Interviewer: The target is the pyruvate formate lyase activating enzyme from Demequina, possibly just one domain of it.

Its sequence: MTTTEIDLTAIASQTADSLVIADFLSSCTHAWPGRIAATVTLQGCPWLCAYCGTPESHDPTGEGTVAWQRVREQLESHRGLVDAVVFGGGEPARQDGLLPAIREARALGYAVGLHTMGAHPGRLASVIPSVDWVRFDLKGTPGMYEHITGSDTAGFQAWASLEAIHESGVDYEVQLIVDPTVHTRENVLATVREVIHRGFHAPVLQQPRRAGASAGYRRALRNRGLYDVISHEDLPDLARR

The starting 66-residue minibinder: MNERLKKIAKELEKMTDFDEIIAYQKENGLEVDEIEEAAFEAFSEKYDSDTIEDFYLYLKMVLKNN

Predicted complex (target, then binder):
């Protein structure tokens, strides 16, 4: 913008009402360990994972299913019943309305959590000061990301985001979904070792999720899970969900 | 343009392994500022400014504690 011009599109997109929301749950016991939280699933992700297809909430062209105004009304009416809100979805930092929505939730008295895969380190860094907890979805070492996501910048973006989360001092968890369609034992071990070597929080190992997944992904996954990649003897000190 | 920085930038473009970058720094006697400047040069023709900043943050993480 020149010193005399205003980008009206950018201004319009910087309110919470601009959010495209794929789903809203008024309470969830799994989004933030130790809390019962409302969840706001934002539409769209900049990455295209090769093996799982595009979940309905990850399509950046999706129109969403609920307006922020409706979410705001639900949060207002449920104060005292649920005391936390988690923003997630595809990649929530993709939408400019995220920070304004976080501020609205905080003004209502909610603690705020964020689920992110870290596609936008700069945007994430601007949001973190308003967030109480982060779950970071780590996919692998930096070199694994192009194959997993289709993006040749995703690896360094994700790891820069993890560093920003760590350096901010925000409370956070690193989640590593151990997925037999993309992971080997060796690259899971290498990923965990690098996380620990860098002094980041030790990852929580997670089963791949079949619910809501595309038919193509479910066929590729078959009946496999975390223990088809690593054994109980591997990484014995890490939590598993 | 510093021809040394151009050479460094071209080598860094090839590297995605943390230990490889650290080893390169040590083997060539490079200052941290030189690596950072070369990183911006390596990506300036290929990516927009936000992506270059993302890569700067990534290299800063990799080179920390060297």
């Amino acid at each position: 913008m020149t010193t005399t011009e205003i980008d009206l599109t950018a201004i319009a997109s910087q309110t919470a009402d601009s959010l495209v929301i794929a789903d809203f749950l008024s309470s969830c016991t799994h989004a933030w360990p130790g809390r019962i939280a409302a969840t706001v699933t934002l539409q769209g992700c900049p990455w295209l994972c090769a093996y799982c297809g595009t979940p309905e909430s990850h399509d950046p062209t999706g129109e969403g299913t609920v307006a922020w105004q409706r979410v705001r009304e639900q949060l207002e009416s449920h104060r005292g019943l649920v005391d936390a809100v988690v923003f997630g979805g595809g990649e929530p930092a993709r939408q400019d309305g995220l920070l304004p929505a976080i501020r609205e939730a905080r003004a209502l008295g909610y603690a705020v959590g964020l689920h992110t895969m870290g596609a936008h380190p700069g945007r994430l860094a601007s949001v973190i000061p308003s967030v109480d907890w982060v779950r970071f979805d780590l996919k692998g070492t930096p070199g694994m990301y192009e194959h997993i996501t289709g993006s040749d910048t995703a690896g360094f973006q994700a790891w820069a985001s993890l560093e920003a989360i760590h350096e901010s001092g925000v409370d956070y968890e690193v989640q590593l979904i151990v997925d037999p369609t993309v992971h080997t034992r060796e690259n899971v071990l290498a990923t965990v070792r690098e996380v620990i070597h860098r002094g980041f929080h030790a990852p929580v190992l997670q089963q791949p999720r079949r619910a809501g997944a595309s038919a193509g992904y479910r066929r590729a996954l078959r009946n496999r899970g975390l223990y088809d990649v690593i054994s109980h003897e591997d990484l014995p000190d890490l939590a598993r969900r | 343009m510093n021809e040394r920085l151009k050479k460094i930038a071209k080598e860094l473009e090839k590297m995605t392994d943390f230990d490889e970058i650290i080893a390169y720094q040590k083997e060539n006697g490079l200052e941290v500022d030189e690596i950072e400047e070369a990183a911006f040069e390596a990506f300036s023709e290929k990516y927009d400014s936000d992506t270059i900043e993302d890569f700067y943050l990534y290299l800063k993480m990799v080179l920390k504690n060297n």

What is the site like?

Designer: It is mostly helical. The target's Pro121, Pro142, Phe156 and Trp159 form a hydrophobic patch, bordered by polar residues including Arg123, Asp152, Gln157, Glu163, Glu167 and Arg198. The binder meets it mainly with helix 4. All structures and effects here come from comparing computed models, with nothing measured. Each design is judged against the template, the best so far.

Interviewer: Are the replacements L57M and K64V deleterious to binding?

Designer: Yes, severely so in the prediction. In the template, Leu57 on helix 4 grazes the target's Pro121 and Ala160, while Lys64, in the following loop, forms salt bridges with Glu163 and Glu167. The new design cannot be placed reliably. Valine cannot pair with those acids, a plausible cause, though Met57 may contribute.

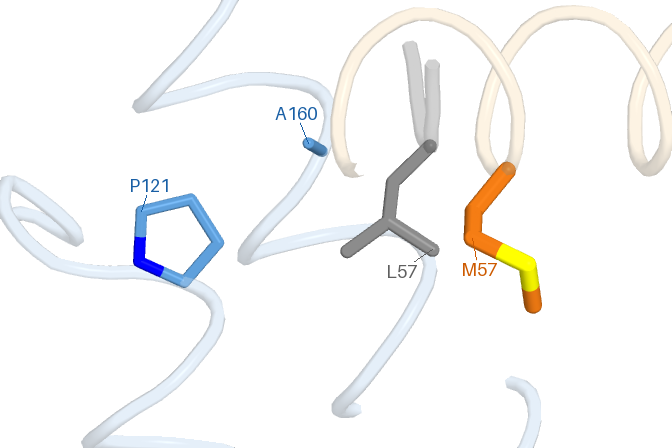
L57M overlaid on the template's pose near Pro121 and Ala160, with the old side chain gray, the new one orange and target residues blue. In every panel, a dashed line is a polar contact in that particular model; the text goes by what most predictions agree on, which may be fewer bonds.

Interviewer: Evaluate the effect of D50E on affinity.

Designer: Predicted affinity increases. Asp50 on helix 4 has no stable contact, whereas glutamate, one carbon longer, reaches the target's Arg123 to form a salt bridge. That seems to outweigh the binder's Phe18 losing contact with Pro142. This becomes the template.

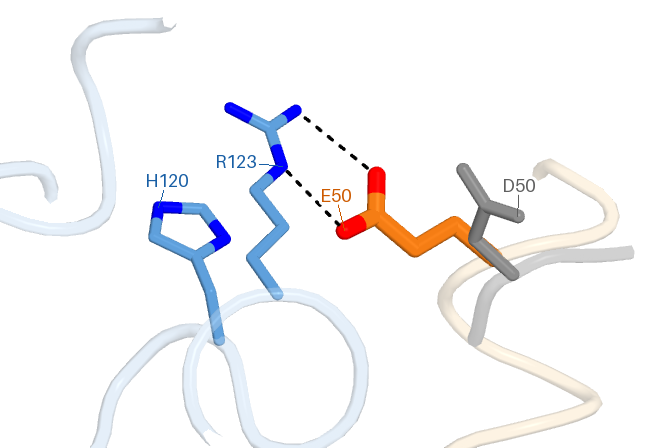
D50E beside the target's His120 and Arg123.

Interviewer: Is the binder improved by L5V with V62L?

Designer: It appears so in the model, and both carry forward. Position 5 on helix 1 stays off the target, and position 62 on helix 4 only brushes Arg198 with either side chain. The binder's Phe18 gains contact with Thr153, so the benefit may be indirect.

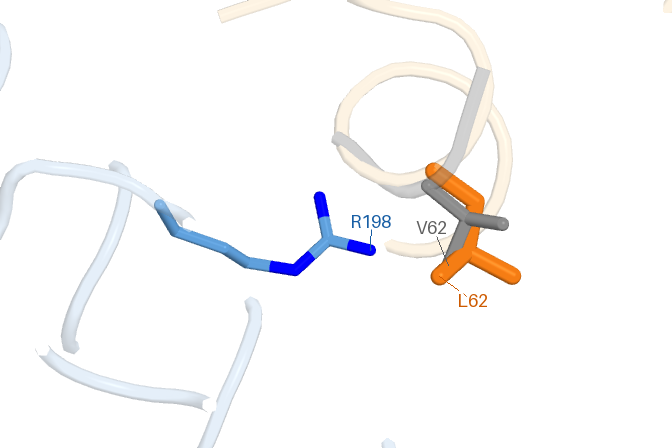
V62L near the target's Arg198.

Interviewer: Say what S49K and E53Y do to the interaction.

Designer: They are predicted to tighten it, and both are kept. Neither helix 4 position holds a target contact before or after. However, the binder's Glu50 now rests against Arg123, and Leu57 against Pro121, perhaps because the helix settles differently.

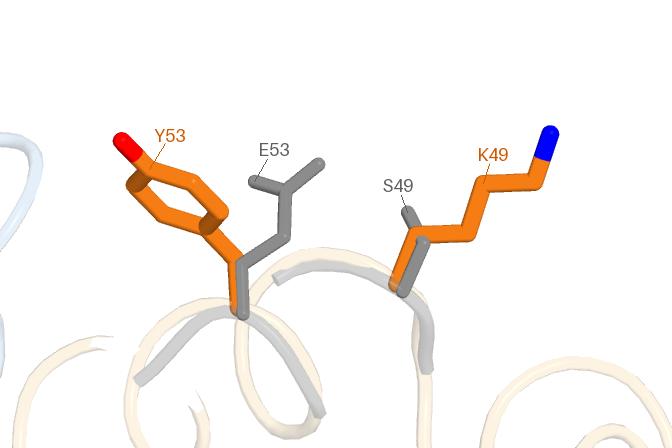
S49K and E53Y, with no target residue close enough to show.

Interviewer: Say we engineer in L57K and Y58R. Gain, loss, or no real change?

Designer: A large predicted loss. In the template, Leu57 lies against the target's Pro121, and Tyr58, also on helix 4, against Pro142, Phe156 and Trp159. No dependable complex emerges, probably because positive charges suit this hydrophobic patch poorly.

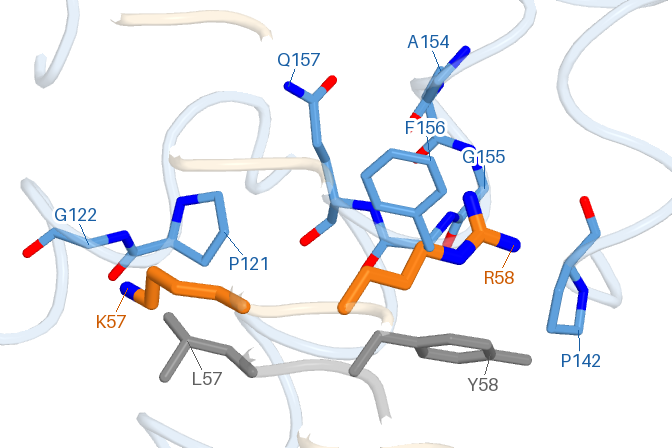
L57K and Y58R overlaid on the template's pose near the target's Pro121, Pro142 and Phe156.

Interviewer: Would it bind better or worse after T51M and Y58W?

Designer: Much worse, the model suggests. The template's Thr51 on helix 4 nestles against the target's Thr153 and Phe156. Both replacements add bulk around Phe156, and the binder's position becomes uncertain. Crowding could explain it, but I cannot say from which side chain.

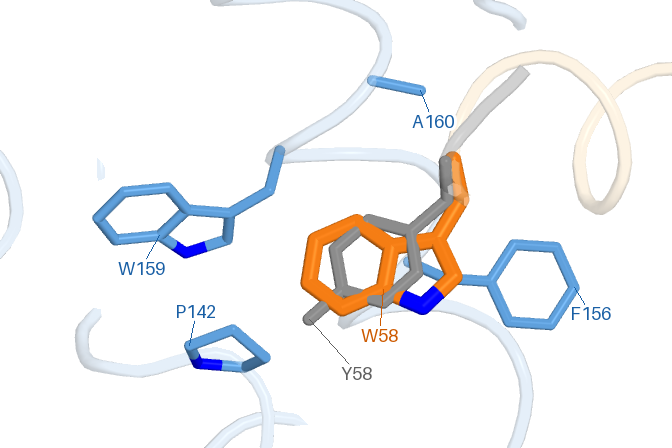
Y58W beside the target's Pro142, Phe156 and Trp159.

Interviewer: Are E50L and Y58K deleterious?

Designer: Yes, the predicted harm is large. Leucine cannot keep the salt bridge to the target's Arg123, and lysine puts a charge where Tyr58's ring covered the hydrophobic patch. Either could explain why no convincing binding mode is found.

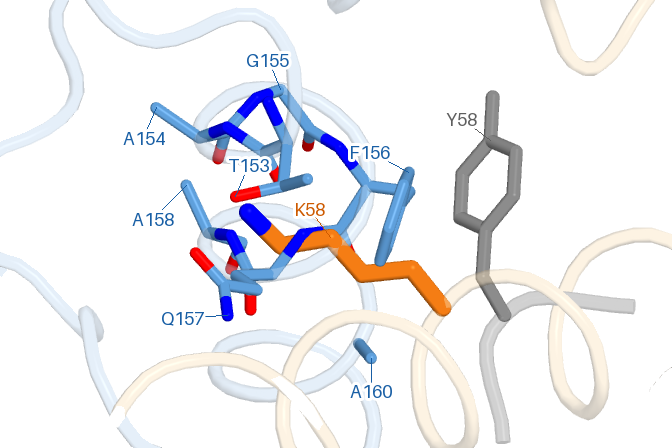
Y58K overlaid on the template's pose near the target's Thr153, Phe156 and Gln157.

Interviewer: Evaluate Y47D together with Y58I.

Designer: Expected affinity drops sharply, leaving no trustworthy arrangement. The template's Tyr47, in the loop before helix 4, hydrogen-bonds to the target's Asp152 and touches Thr153. Aspartate might repel Asp152, while isoleucine, though hydrophobic, lacks Tyr58's flat ring and reach.

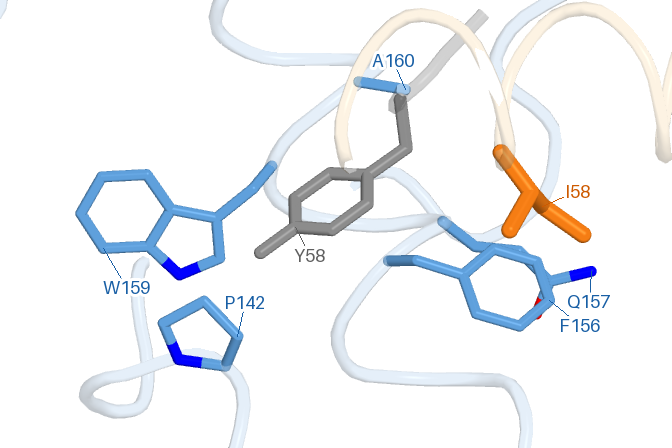
Y58I overlaid on the template's pose near the target's Pro142, Phe156 and Trp159.

Interviewer: Is the binder improved by L62V and K64R?

Designer: It appears not; predicted binding worsens greatly, and the docking is unresolved. Valine at 62, near the target's Arg198, was tolerated earlier, which casts suspicion on Arg64. It keeps lysine's charge, but its broader tip may fit Glu163 and Glu167 poorly.

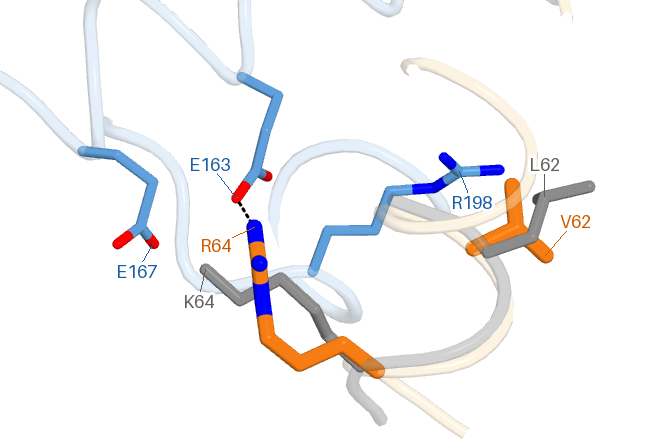
L62V and K64R near the target's Glu163, Glu167 and Arg198.

Interviewer: Say what N65H does to the interaction.

Designer: Nothing notable; the modelled interaction holds. Asn65 in the terminal loop has no lasting contact, while histidine hydrogen-bonds to the target's Glu163 and leans on Arg198. Those additions bring no clear benefit, so the template stands.

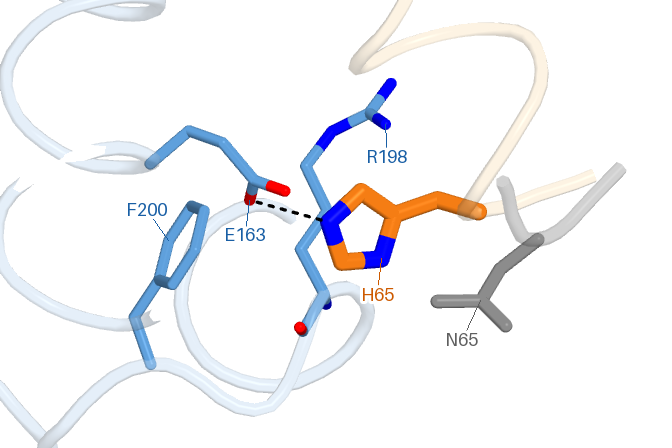
N65H beside the target's Glu163, Arg198 and Phe200.

Interviewer: With M61W and K64R, is there a gain, a loss, or no real change?

Designer: A heavy loss is predicted. The template's Met61 on helix 4 touches the target's Trp159, Glu163 and Arg198, with a backbone hydrogen bond to the last. Tryptophan hydrogen-bonds to Glu163 and reaches Phe200, but gives up Trp159 and that backbone bond. Arg64 loses both salt bridges, and packing loosens at the binder's Glu50, Thr51 and Leu57. The bulkier pair may lever the helix away.

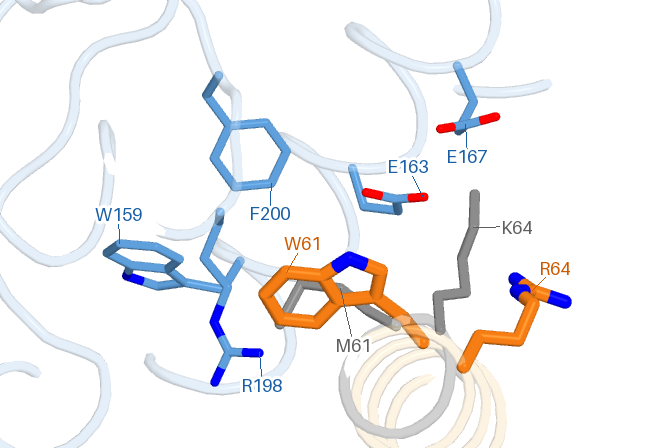
M61W and K64R among the target's Trp159, Glu163, Glu167, Arg198 and Phe200.

Interviewer: Would it bind better or worse after L62E?

Designer: Worse, by prediction. Glutamate turns leucine's glancing contact with the target's Arg198 into a salt bridge, but the binder's Thr51 loses Phe156. An exposed charge pair may be poor compensation for central packing.

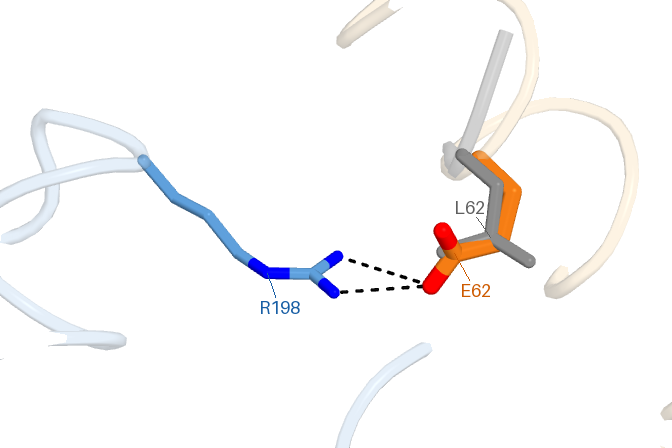
L62E beside the target's Arg198.

Interviewer: Are L57K and L62Q deleterious?

Designer: Yes, strongly, in the model, which finds no credible fit. Lysine replaces the leucine against the target's Pro121, and glutamine the one near Arg198. Both designs containing Lys57 fare badly, hinting that charge is unwelcome there, though neither isolates it.

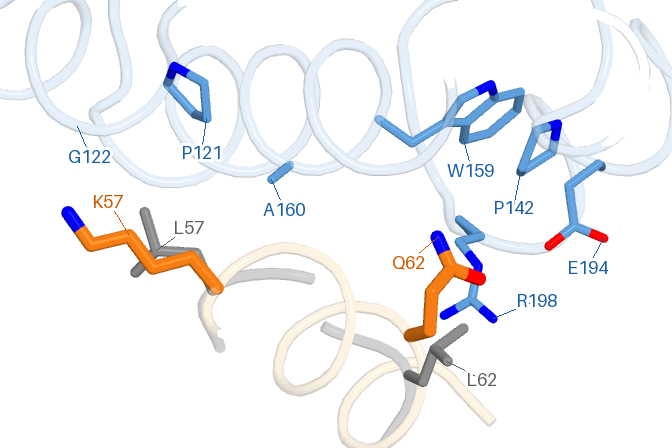
L57K and L62Q overlaid on the template's pose near the target's Pro121, Trp159 and Arg198.

Interviewer: Evaluate F18V with E50I.

Designer: Predicted affinity decreases steeply, with no well-defined complex. The template's Phe18 on helix 2 rests on the target's Thr153 and Phe156, which valine may be too short to reach. Isoleucine also removes the acid that pairs with Arg123.

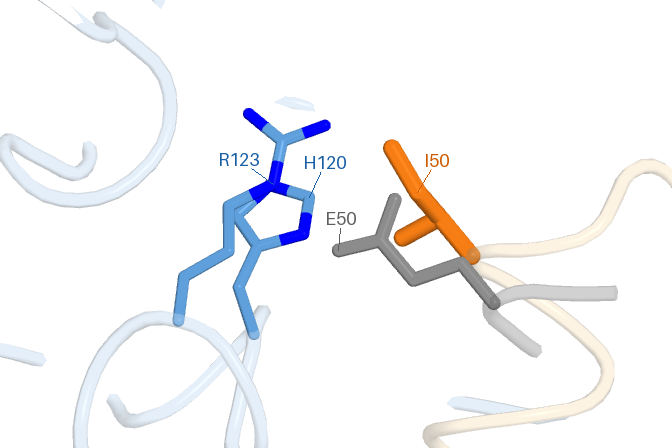
E50I overlaid on the template's pose near the target's His120 and Arg123.

Interviewer: Is the binder improved by Y47N and L57E?

Designer: It appears not; computed binding worsens, and the binder sits differently. Asn47 keeps tyrosine's contacts with the target's Asp152 and Thr153, adding hydrogen bonds to Ser151 and Thr153. Glu57, though, loses Pro121, and the extra polar bonds may not make up for that.

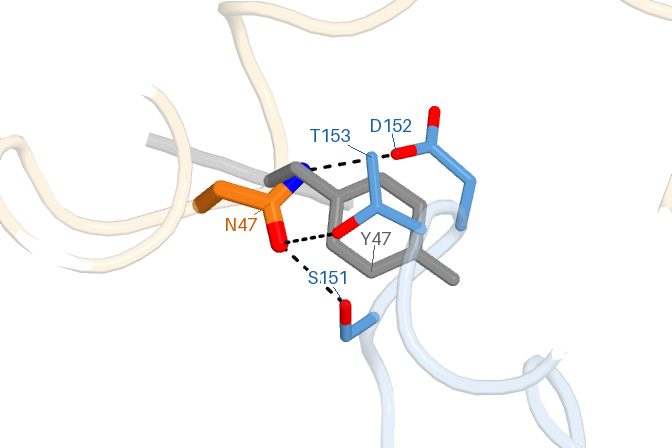
Y47N near the target's Ser151, Asp152 and Thr153, with the old binder overlaid on the new pose.

Interviewer: Say what D54S and L62M do to the interaction.

Designer: They loosen it greatly in the prediction. Asp54 on helix 4 touches the target's Pro121, Phe156 and Gln157, hydrogen-bonding to the glutamine. The shorter serine loses Gln157 entirely, and the binder's Phe18 leaves Thr153. Met62 skims Arg198 as leucine does, so serine is the likelier cause.

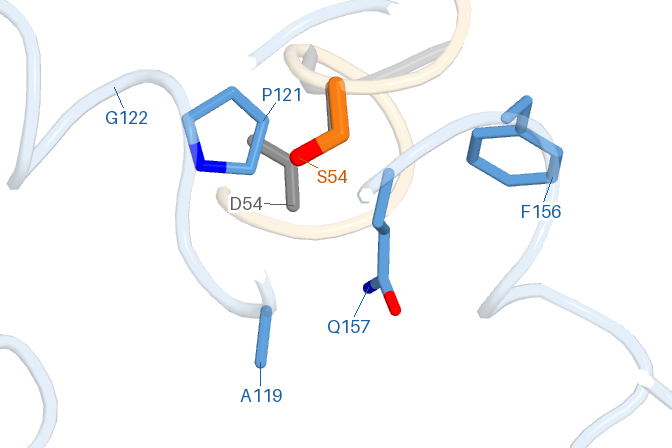
D54S beside the target's Pro121, Phe156 and Gln157.

Interviewer: Say we introduce E36K and F43L. Gain, loss, or no real change?

Designer: A predicted gain, and both are kept. These helix 3 positions make no regular target contact before or after, and the binder's Glu50 loses some packing against Arg123 while retaining the salt bridge. The contacts do not explain the improvement.

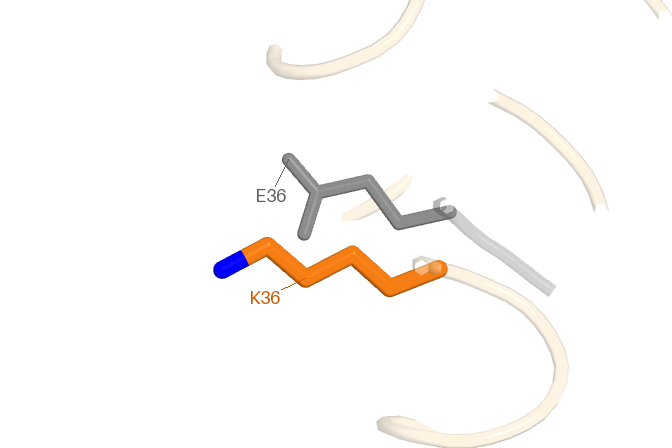
E36K and F43L, with no target residue close enough to show.

Interviewer: Which design is best overall?

Designer: That last one, combining L5V, E36K, F43L, S49K, D50E, E53Y and V62L. It is predicted to bind far better than the start, with a confidently modelled interface.

Its sequence: MNERVKKIAKELEKMTDFDEIIAYQKENGLEVDEIKEAAFEALSEKYDKETIYDFYLYLKMLLKNN

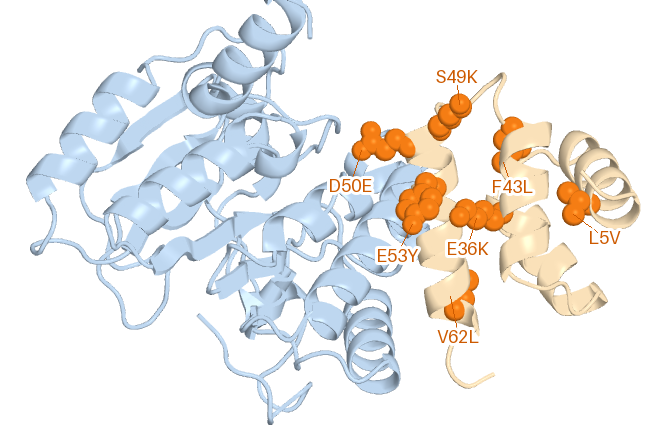
The final complex, with the target pale blue, the binder pale orange and side chains that differ from the start as orange spheres.

Interviewer: What does this target want from a binder?

Designer: The predictions favor a snug, largely hydrophobic center. The binder's Phe18, Thr51, Phe55 and Tyr58 surround the target's Phe156, with Leu57 on Pro121 and Met61 on Trp159. Around that, they favor polar partners of suitable length and shape: Glu50 for Arg123, Asp54 for Gln157, Tyr47 for Asp152, and Lys64 for Glu163 and Glu167.

They disfavor charge at binder positions 57 and 58, extra bulk at 51, 58 and 61, and replacing Glu50, Asp54 or Lys64, although that evidence comes from paired replacements. Changes away from the interface can help, but a new bond at the rim is not favored when central packing is lost with it.